The target is UPF0102 protein CEN88_357, from bacteria, possibly just one domain of it: MGDARKILGFRGEKRAVQFLVRKNYQILDQNLRLKFGEIDILAADGDDIVIVEVKTKTGDEMGNPLEQIDKKKRKKLLLLAREIYRLYPDRNIRIDAIGIEDNKIDHIKNAVGFE

The starting antibody Fv, with VH and VL each numbered sequentially, is: VH: EVQLVESGGGLIQPGGSLRLSCVVSGFTARSPHMSWIRQAPGKGLEWVSVILLSGSTNYADSVKGRFTISRDSSQNTLYLQMNSLRAEDTAVYYCARRYGRSTAWGQGTLVTVSS VL: DIQMTQSPSPLSASVGDRVTITCQASQDIYKLLNWYQQKPGKAPKLLIHDASSLQAGVPSRFSGSGSGTDFTFTISSLQPEDIATYYCQQIRGTPYTFGGGTKVEIK

Structure prediction before any mutation:
Amino acid sequence: MGDARKILGFRGEKRAVQFLVRKNYQILDQNLRLKFGEIDILAADGDDIVIVEVKTKTGDEMGNPLEQIDKKKRKKLLLLAREIYRLYPDRNIRIDAIGIEDNKIDHIKNAVGFE
Amino acid sequence: EVQLVESGGGLIQPGGSLRLSCVVSGFTARSPHMSWIRQAPGKGLEWVSVILLSGSTNYADSVKGRFTISRDSSQNTLYLQMNSLRAEDTAVYYCARRYGRSTAWGQGTLVTVSS
Amino acid sequence: DIQMTQSPSPLSASVGDRVTITCQASQDIYKLLNWYQQKPGKAPKLLIHDASSLQAGVPSRFSGSGSGTDFTFTISSLQPEDIATYYCQQIRGTPYTFGGGTKVEIK
Repeated sequence: MGDARKILGFRGEKRAVQFLVRKNYQILDQNLRLKFGEIDILAADGDDIVIVEVKTKTGDEMGNPLEQIDKKKRKKLLLLAREIYRLYPDRNIRIDAIGIEDNKIDHIKNAVGFE
Repeated sequence: EVQLVESGGGLIQPGGSLRLSCVVSGFTARSPHMSWIRQAPGKGLEWVSVILLSGSTNYADSVKGRFTISRDSSQNTLYLQMNSLRAEDTAVYYCARRYGRSTAWGQGTLVTVSS
Repeated sequence: DIQMTQSPSPLSASVGDRVTITCQASQDIYKLLNWYQQKPGKAPKLLIHDASSLQAGVPSRFSGSGSGTDFTFTISSLQPEDIATYYCQQIRGTPYTFGGGTKVEIK
């Protein structure tokens, strides 16, 4: 049970990386542990530094990945963005979400906004 | 403004060991993506190794098991530990820093492996 | 590992000539390719990133194009200061391999 879910999560992140690379993102790091949590994928999209949250969905977890990021996770992602800004202070920092469901990948740019 | 200064090159016999250093200055944040690249006299550029912010490392096949990339605790000095040196390791060794789209290079340090 | 094959090597041309250098990847690298200029005795300098995007301060006579496996670097009108060796590098994934280089000389 636990090993099967860990394997599903690893395959989901691998698929997210392949998806981003096909969109000409440069992968900067994966599973990056910082003070306030872990970043699944850190990437560059041109001059943007992108924190990518990956969520693997079952068939009944529907909608875009934004609807699956609760307020607590949003706060943690914003704290992580602050930490990344200290490393890239002259770059735009963006938080994206990738939802993976069977053979479907949804990518939401700016999934966690500043509004 | 960012400066990278390599040191530690010199003449060494085959089978010997050498540690290269690269000091990064002129930048207030730690450098998250650091690489070693080498160039044999009269030859092309060869990527050697990278260390990411997470601490993840990768190596060219030609140096795996013999070379180790690392950083000090402040993370402003990059190292390359070179063991079991061979004649084909003779090269100018550059450190490089990737920061978004920018790549800064040091001036290089010469390693000569000769009997 | 992704192999990068660069041609021609070497290349001789006259001032004012259009110079074309090609780079072929052994696998699809999308647009994840950089071009560097290295003048004698100096460290390499990045000219073009992501196949076609020109670095700030780089003269407009330099350009790049391509995607997938086939990439082209062009100097539209060769100048004396362009004598250098030019390298491509794939940045899709480690090892971040370089092409073999193209030494550009003036006739």

Every structure and binding outcome here comes from prediction, with nothing measured.

Before I order VH L53→H, is it predicted to hurt binding? Yes, severely. In the reference, initially the starting design, this CDR-H2 leucine rests against target L32 and L87 while its backbone hydrogen-bonds to target D29. The variant cannot be placed reliably, suggesting that polar histidine suits this greasy patch poorly.

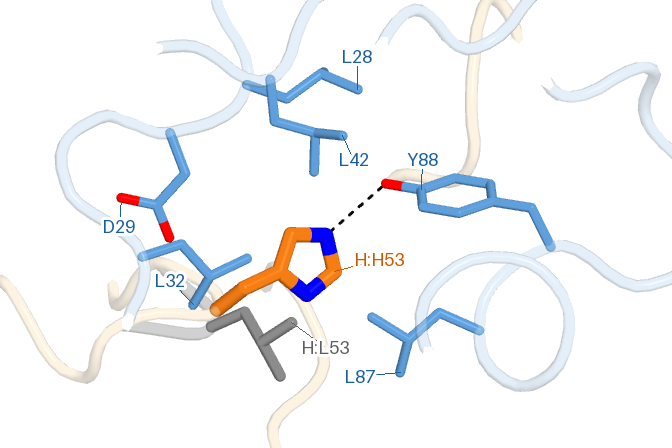
VH L53→H near target D29, L32 and L87, with the old side chain gray, the new one orange and target residues blue. Here and below, any dashes link polar atoms that lie close in one sampled model; the text goes by what most predictions agree on, which may be fewer bonds.

Is VH L52→V expected to increase affinity? No; little change is expected, and the reference stays. Both side chains at this CDR-H2 position lean on target D29, so the shorter valine seems adequate, although VH Y99 loses a backbone hydrogen bond to target R91.

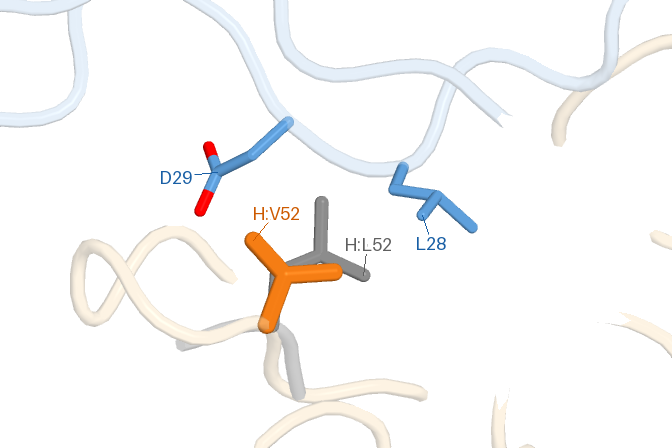
VH L52→V beside target L28 and D29.

Is the VH S54→W variant predicted to bind better, worse or the same? Much worse. This CDR-H2 serine hydrogen-bonds to target D29 through both side chain and backbone, and touches target L32. Tryptophan yields no dependable pose, probably because it trades a well-placed hydroxyl for a bulky ring.

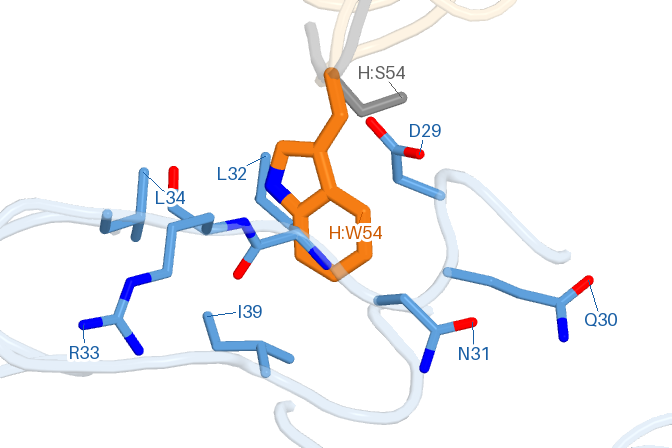
VH S54→W, laid onto the reference pose, near target D29 and L32.

Compare the VH S31→T variant with the reference: which is predicted to bind more tightly? The variant, which becomes the reference. Neither side chain at this CDR-H1 position holds a steady target contact. Elsewhere, VH H33 gains contact with target L28, and VH Y99 leaves target D90 and meets target I49. The added methyl may act indirectly, settling the loops against these hydrophobic strand residues.

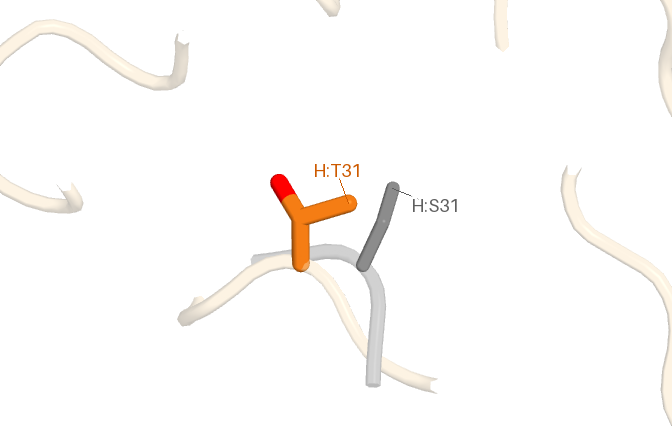
VH S31→T, with no target residue close enough to draw.

Would ordering VH H33→W cost us predicted binding? Yes, it suffers. Like the CDR-H1 histidine, tryptophan lies against target L28 and hydrogen-bonds to its backbone. However, VH Y99 loses target I49, so the larger ring may disturb the packing nearby.

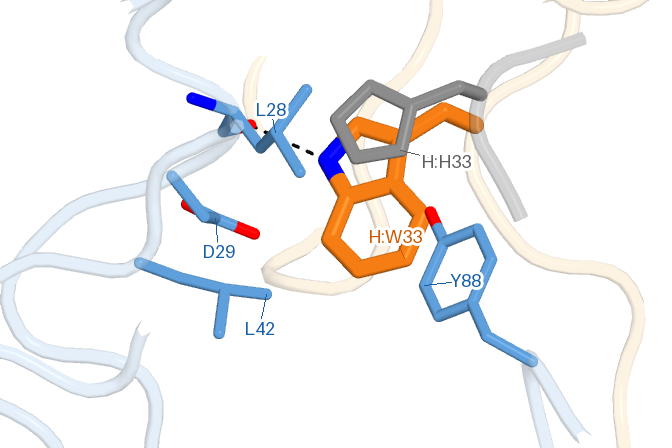
VH H33→W near target L28, D29 and Y88.

Should we expect higher affinity from VH N58→D? No; a decrease is expected. This CDR-H2 position has no lasting target contact before or after. VH R101 now sits near target R91, a potentially repulsive pairing of positive charges, but the contacts do not show how the mutation causes that.

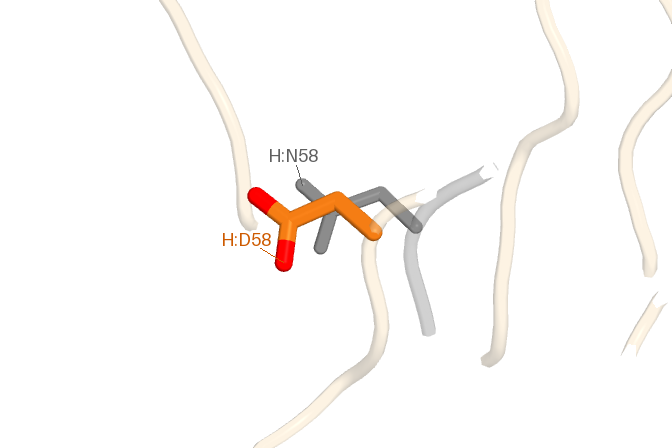
VH N58→D, with no target residue within drawing range.

Is modelled binding better, worse or unchanged with VH R101→Y? Worse. The CDR-H3 arginine forms a salt bridge with target D47 and touches target G46. Tyrosine offers only a hydrogen bond to D47, and VH Y99 slips off target I49. A positive charge seems the better partner for this acidic loop residue.

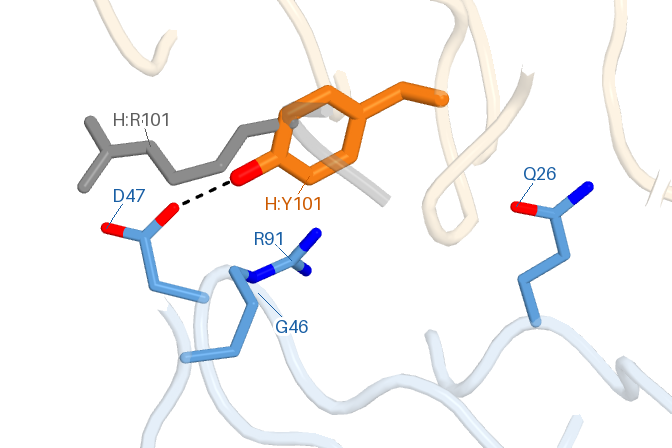
VH R101→Y near target G46, D47 and R91, with the old binder laid onto the new pose.

Which is computed to bind more tightly, the VH P32→E variant or the reference? The reference, by a wide margin. The CDR-H1 proline nestles against target Y88, whereas glutamate only grazes target L87, and VH Y99 loses target I49. A flexible, charged side chain probably replaces neither proline's nonpolar surface nor its hold on the loop's shape.

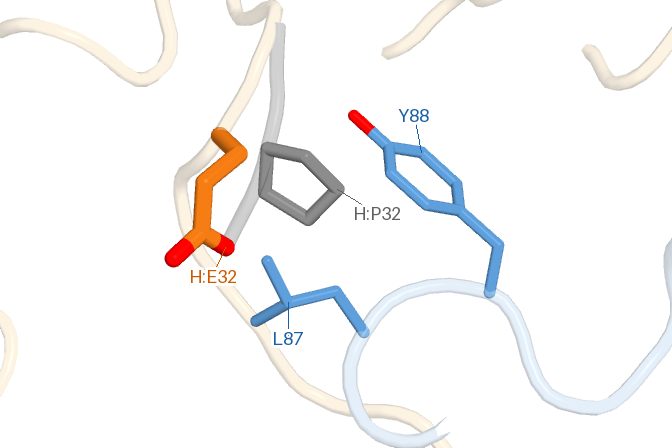
VH P32→E beside target L87 and Y88.

Before VH F27→Y goes on the order sheet, is it expected to harm binding? Yes, a loss is predicted. In the reference, this CDR-H1 phenylalanine sits against target L87. Tyrosine merely brushes target R86, and the contact between VH Y99 and target I49 disappears. The added hydroxyl may draw the ring away from its hydrophobic partner.

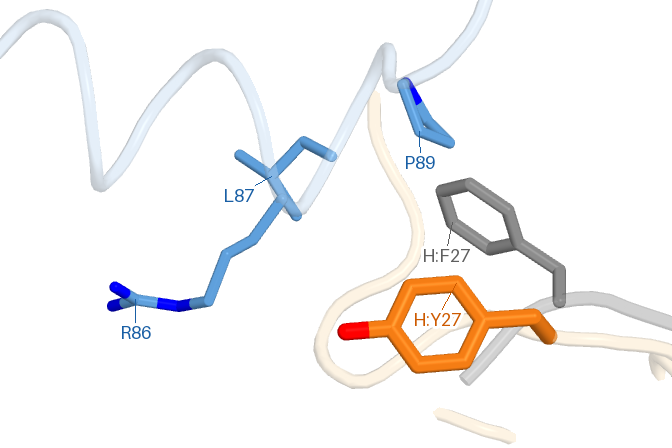
VH F27→Y near target R86, L87 and P89.

Is VL D50→Q expected to raise affinity? Yes, an increase is expected, and the mutation joins VH S31→T in the reference. The CDR-L2 aspartate hardly reaches target N24 and G46, while glutamine hydrogen-bonds to the N24 backbone. Its extra length and amide likely explain this, since aspartate's carboxylate cannot donate a hydrogen bond.

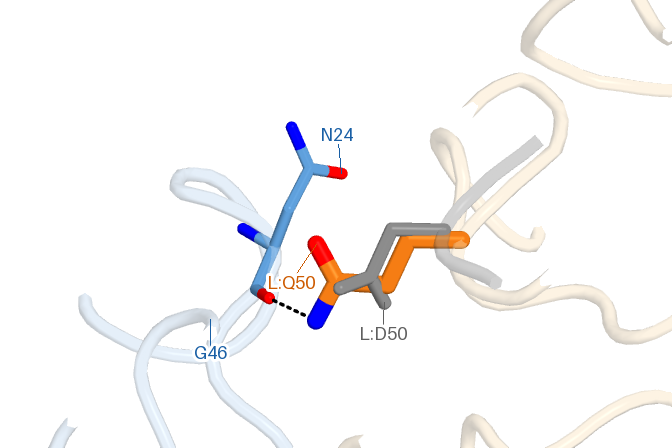
VL D50→Q beside target N24 and G46.

Does the VH L52→I variant come out better, worse or the same in predicted binding? Far worse. Isoleucine still touches target D29, but the pose shifts. VH F27 loses target L87 and P89, and VH H33 loses target L28, though VH R101 picks up target G46. Valine, also branched next to the backbone, was tolerated in an earlier reference, so branching alone does not explain the result.

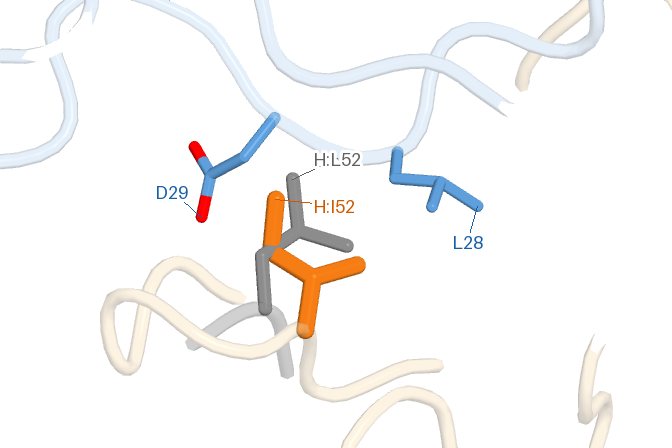
VH L52→I next to target L28 and D29.

Set the VH R101→D variant against the reference: which should bind more tightly? The reference is predicted to. The salt bridge to target D47 gives way to two negative charges close together. Aspartate does pair with target R91, VH Y99 trades target L28 for R91, and VH R98 meets target Q26. These new contacts apparently fail to compensate.

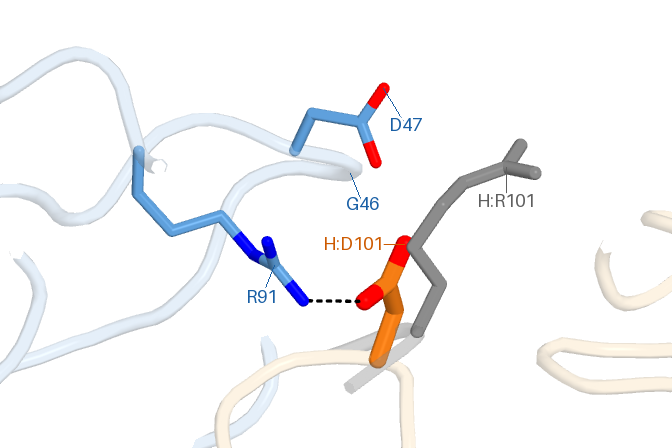
VH R101→D near target G46, D47 and R91.

If I order VH Y99→R, is binding predicted to suffer? Yes, it is. The CDR-H3 tyrosine fits against target L28, I49 and Y88. Arginine keeps only Y88 and adds a salt bridge to target D90. VH F27 also loses target L87 and P89, and VH G100 loses its backbone hydrogen bond to target Q26. An aromatic ring in this hydrophobic cluster appears to be worth more than the ion pair.

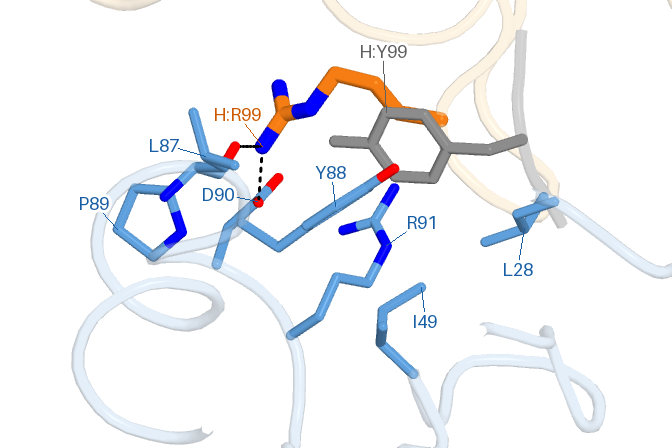
VH Y99→R among target L28, I49, Y88 and D90.

Is an affinity gain expected from VL R92→W? No; a large decrease is expected. The CDR-L3 arginine lies against target V21, on a helix, and the variant finds no convincing pose. A rigid ring may not fit where a flexible chain does, but that contact hardly explains so large a loss.

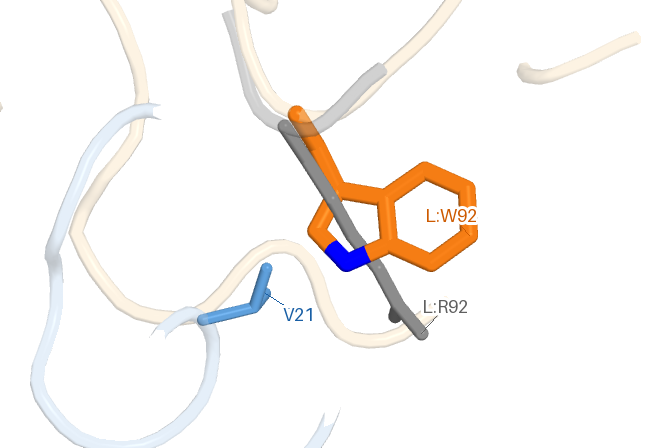
VL R92→W beside target V21.

Is the VH L53→S variant better, worse or the same for computed binding? Much worse. No reliable placement emerges, and serine would offer little to target L32 and L87, which the leucine bridges. Together with the histidine result, this suggests a need for a sizeable nonpolar side chain.

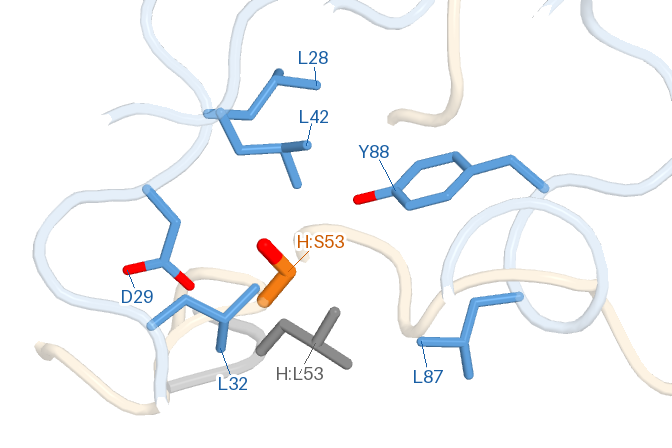
VH L53→S, laid onto the reference pose, near target D29, L32 and L87.

Between the VH H33→Y variant and the reference, which has the tighter predicted binding? The reference. Both rings contact target L28, so the contacts leave the loss unexplained. Since tryptophan also fared worse, the site may prefer histidine's smaller ring.

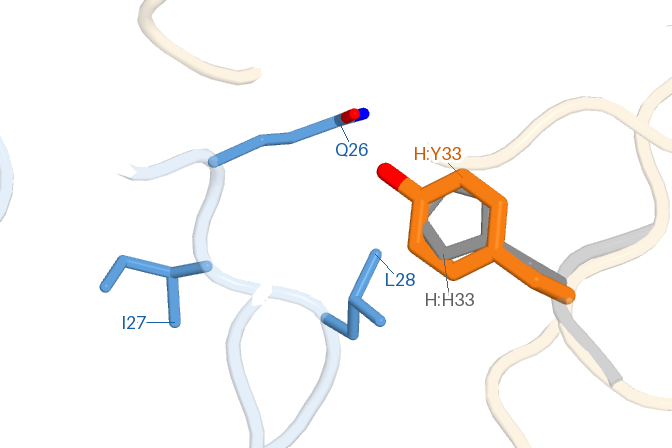
VH H33→Y near target Q26, I27 and L28.

The best design carries VH S31→T and VL D50→Q. It is predicted to bind far better than the start, with moderate confidence in the modelled interface.

Its sequence is: VH: EVQLVESGGGLIQPGGSLRLSCVVSGFTARTPHMSWIRQAPGKGLEWVSVILLSGSTNYADSVKGRFTISRDSSQNTLYLQMNSLRAEDTAVYYCARRYGRSTAWGQGTLVTVSS VL: DIQMTQSPSPLSASVGDRVTITCQASQDIYKLLNWYQQKPGKAPKLLIHQASSLQAGVPSRFSGSGSGTDFTFTISSLQPEDIATYYCQQIRGTPYTFGGGTKVEIK

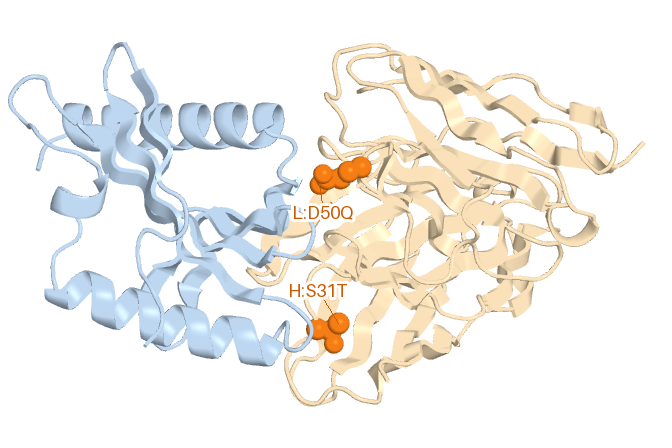
The whole final complex, target pale blue and binder pale orange, with side chains that differ from the start as orange spheres.

The predictions favor a binder that covers the target's hydrophobic residues with closely fitting side chains. Leucine at VH 53 spans target L32 and L87, and tyrosine at VH 99 meets target L28, I49 and Y88. In CDR-H1, they favor phenylalanine at VH 27 against target L87 and P89, proline at VH 32 against target Y88, and histidine at VH 33 against target L28. Threonine at VH 31 seems to help indirectly.

Polar groups are favored where they have a partner: serine at VH 54 for target D29, arginine at VH 101 for target D47, and glutamine at VL 50 for the target N24 backbone. VL Y30, K31, L32 and R92, of which only R92 was varied, cover the region around target V21 and N24.

The predictions argue against large rings at VH 33, VH 54 and VL 92, added polarity at VH 27, 32, 53 and 99, and removing the positive charge at VH 101. Even modest swaps, such as isoleucine at VH 52 or aspartate at VH 58, carry a predicted cost.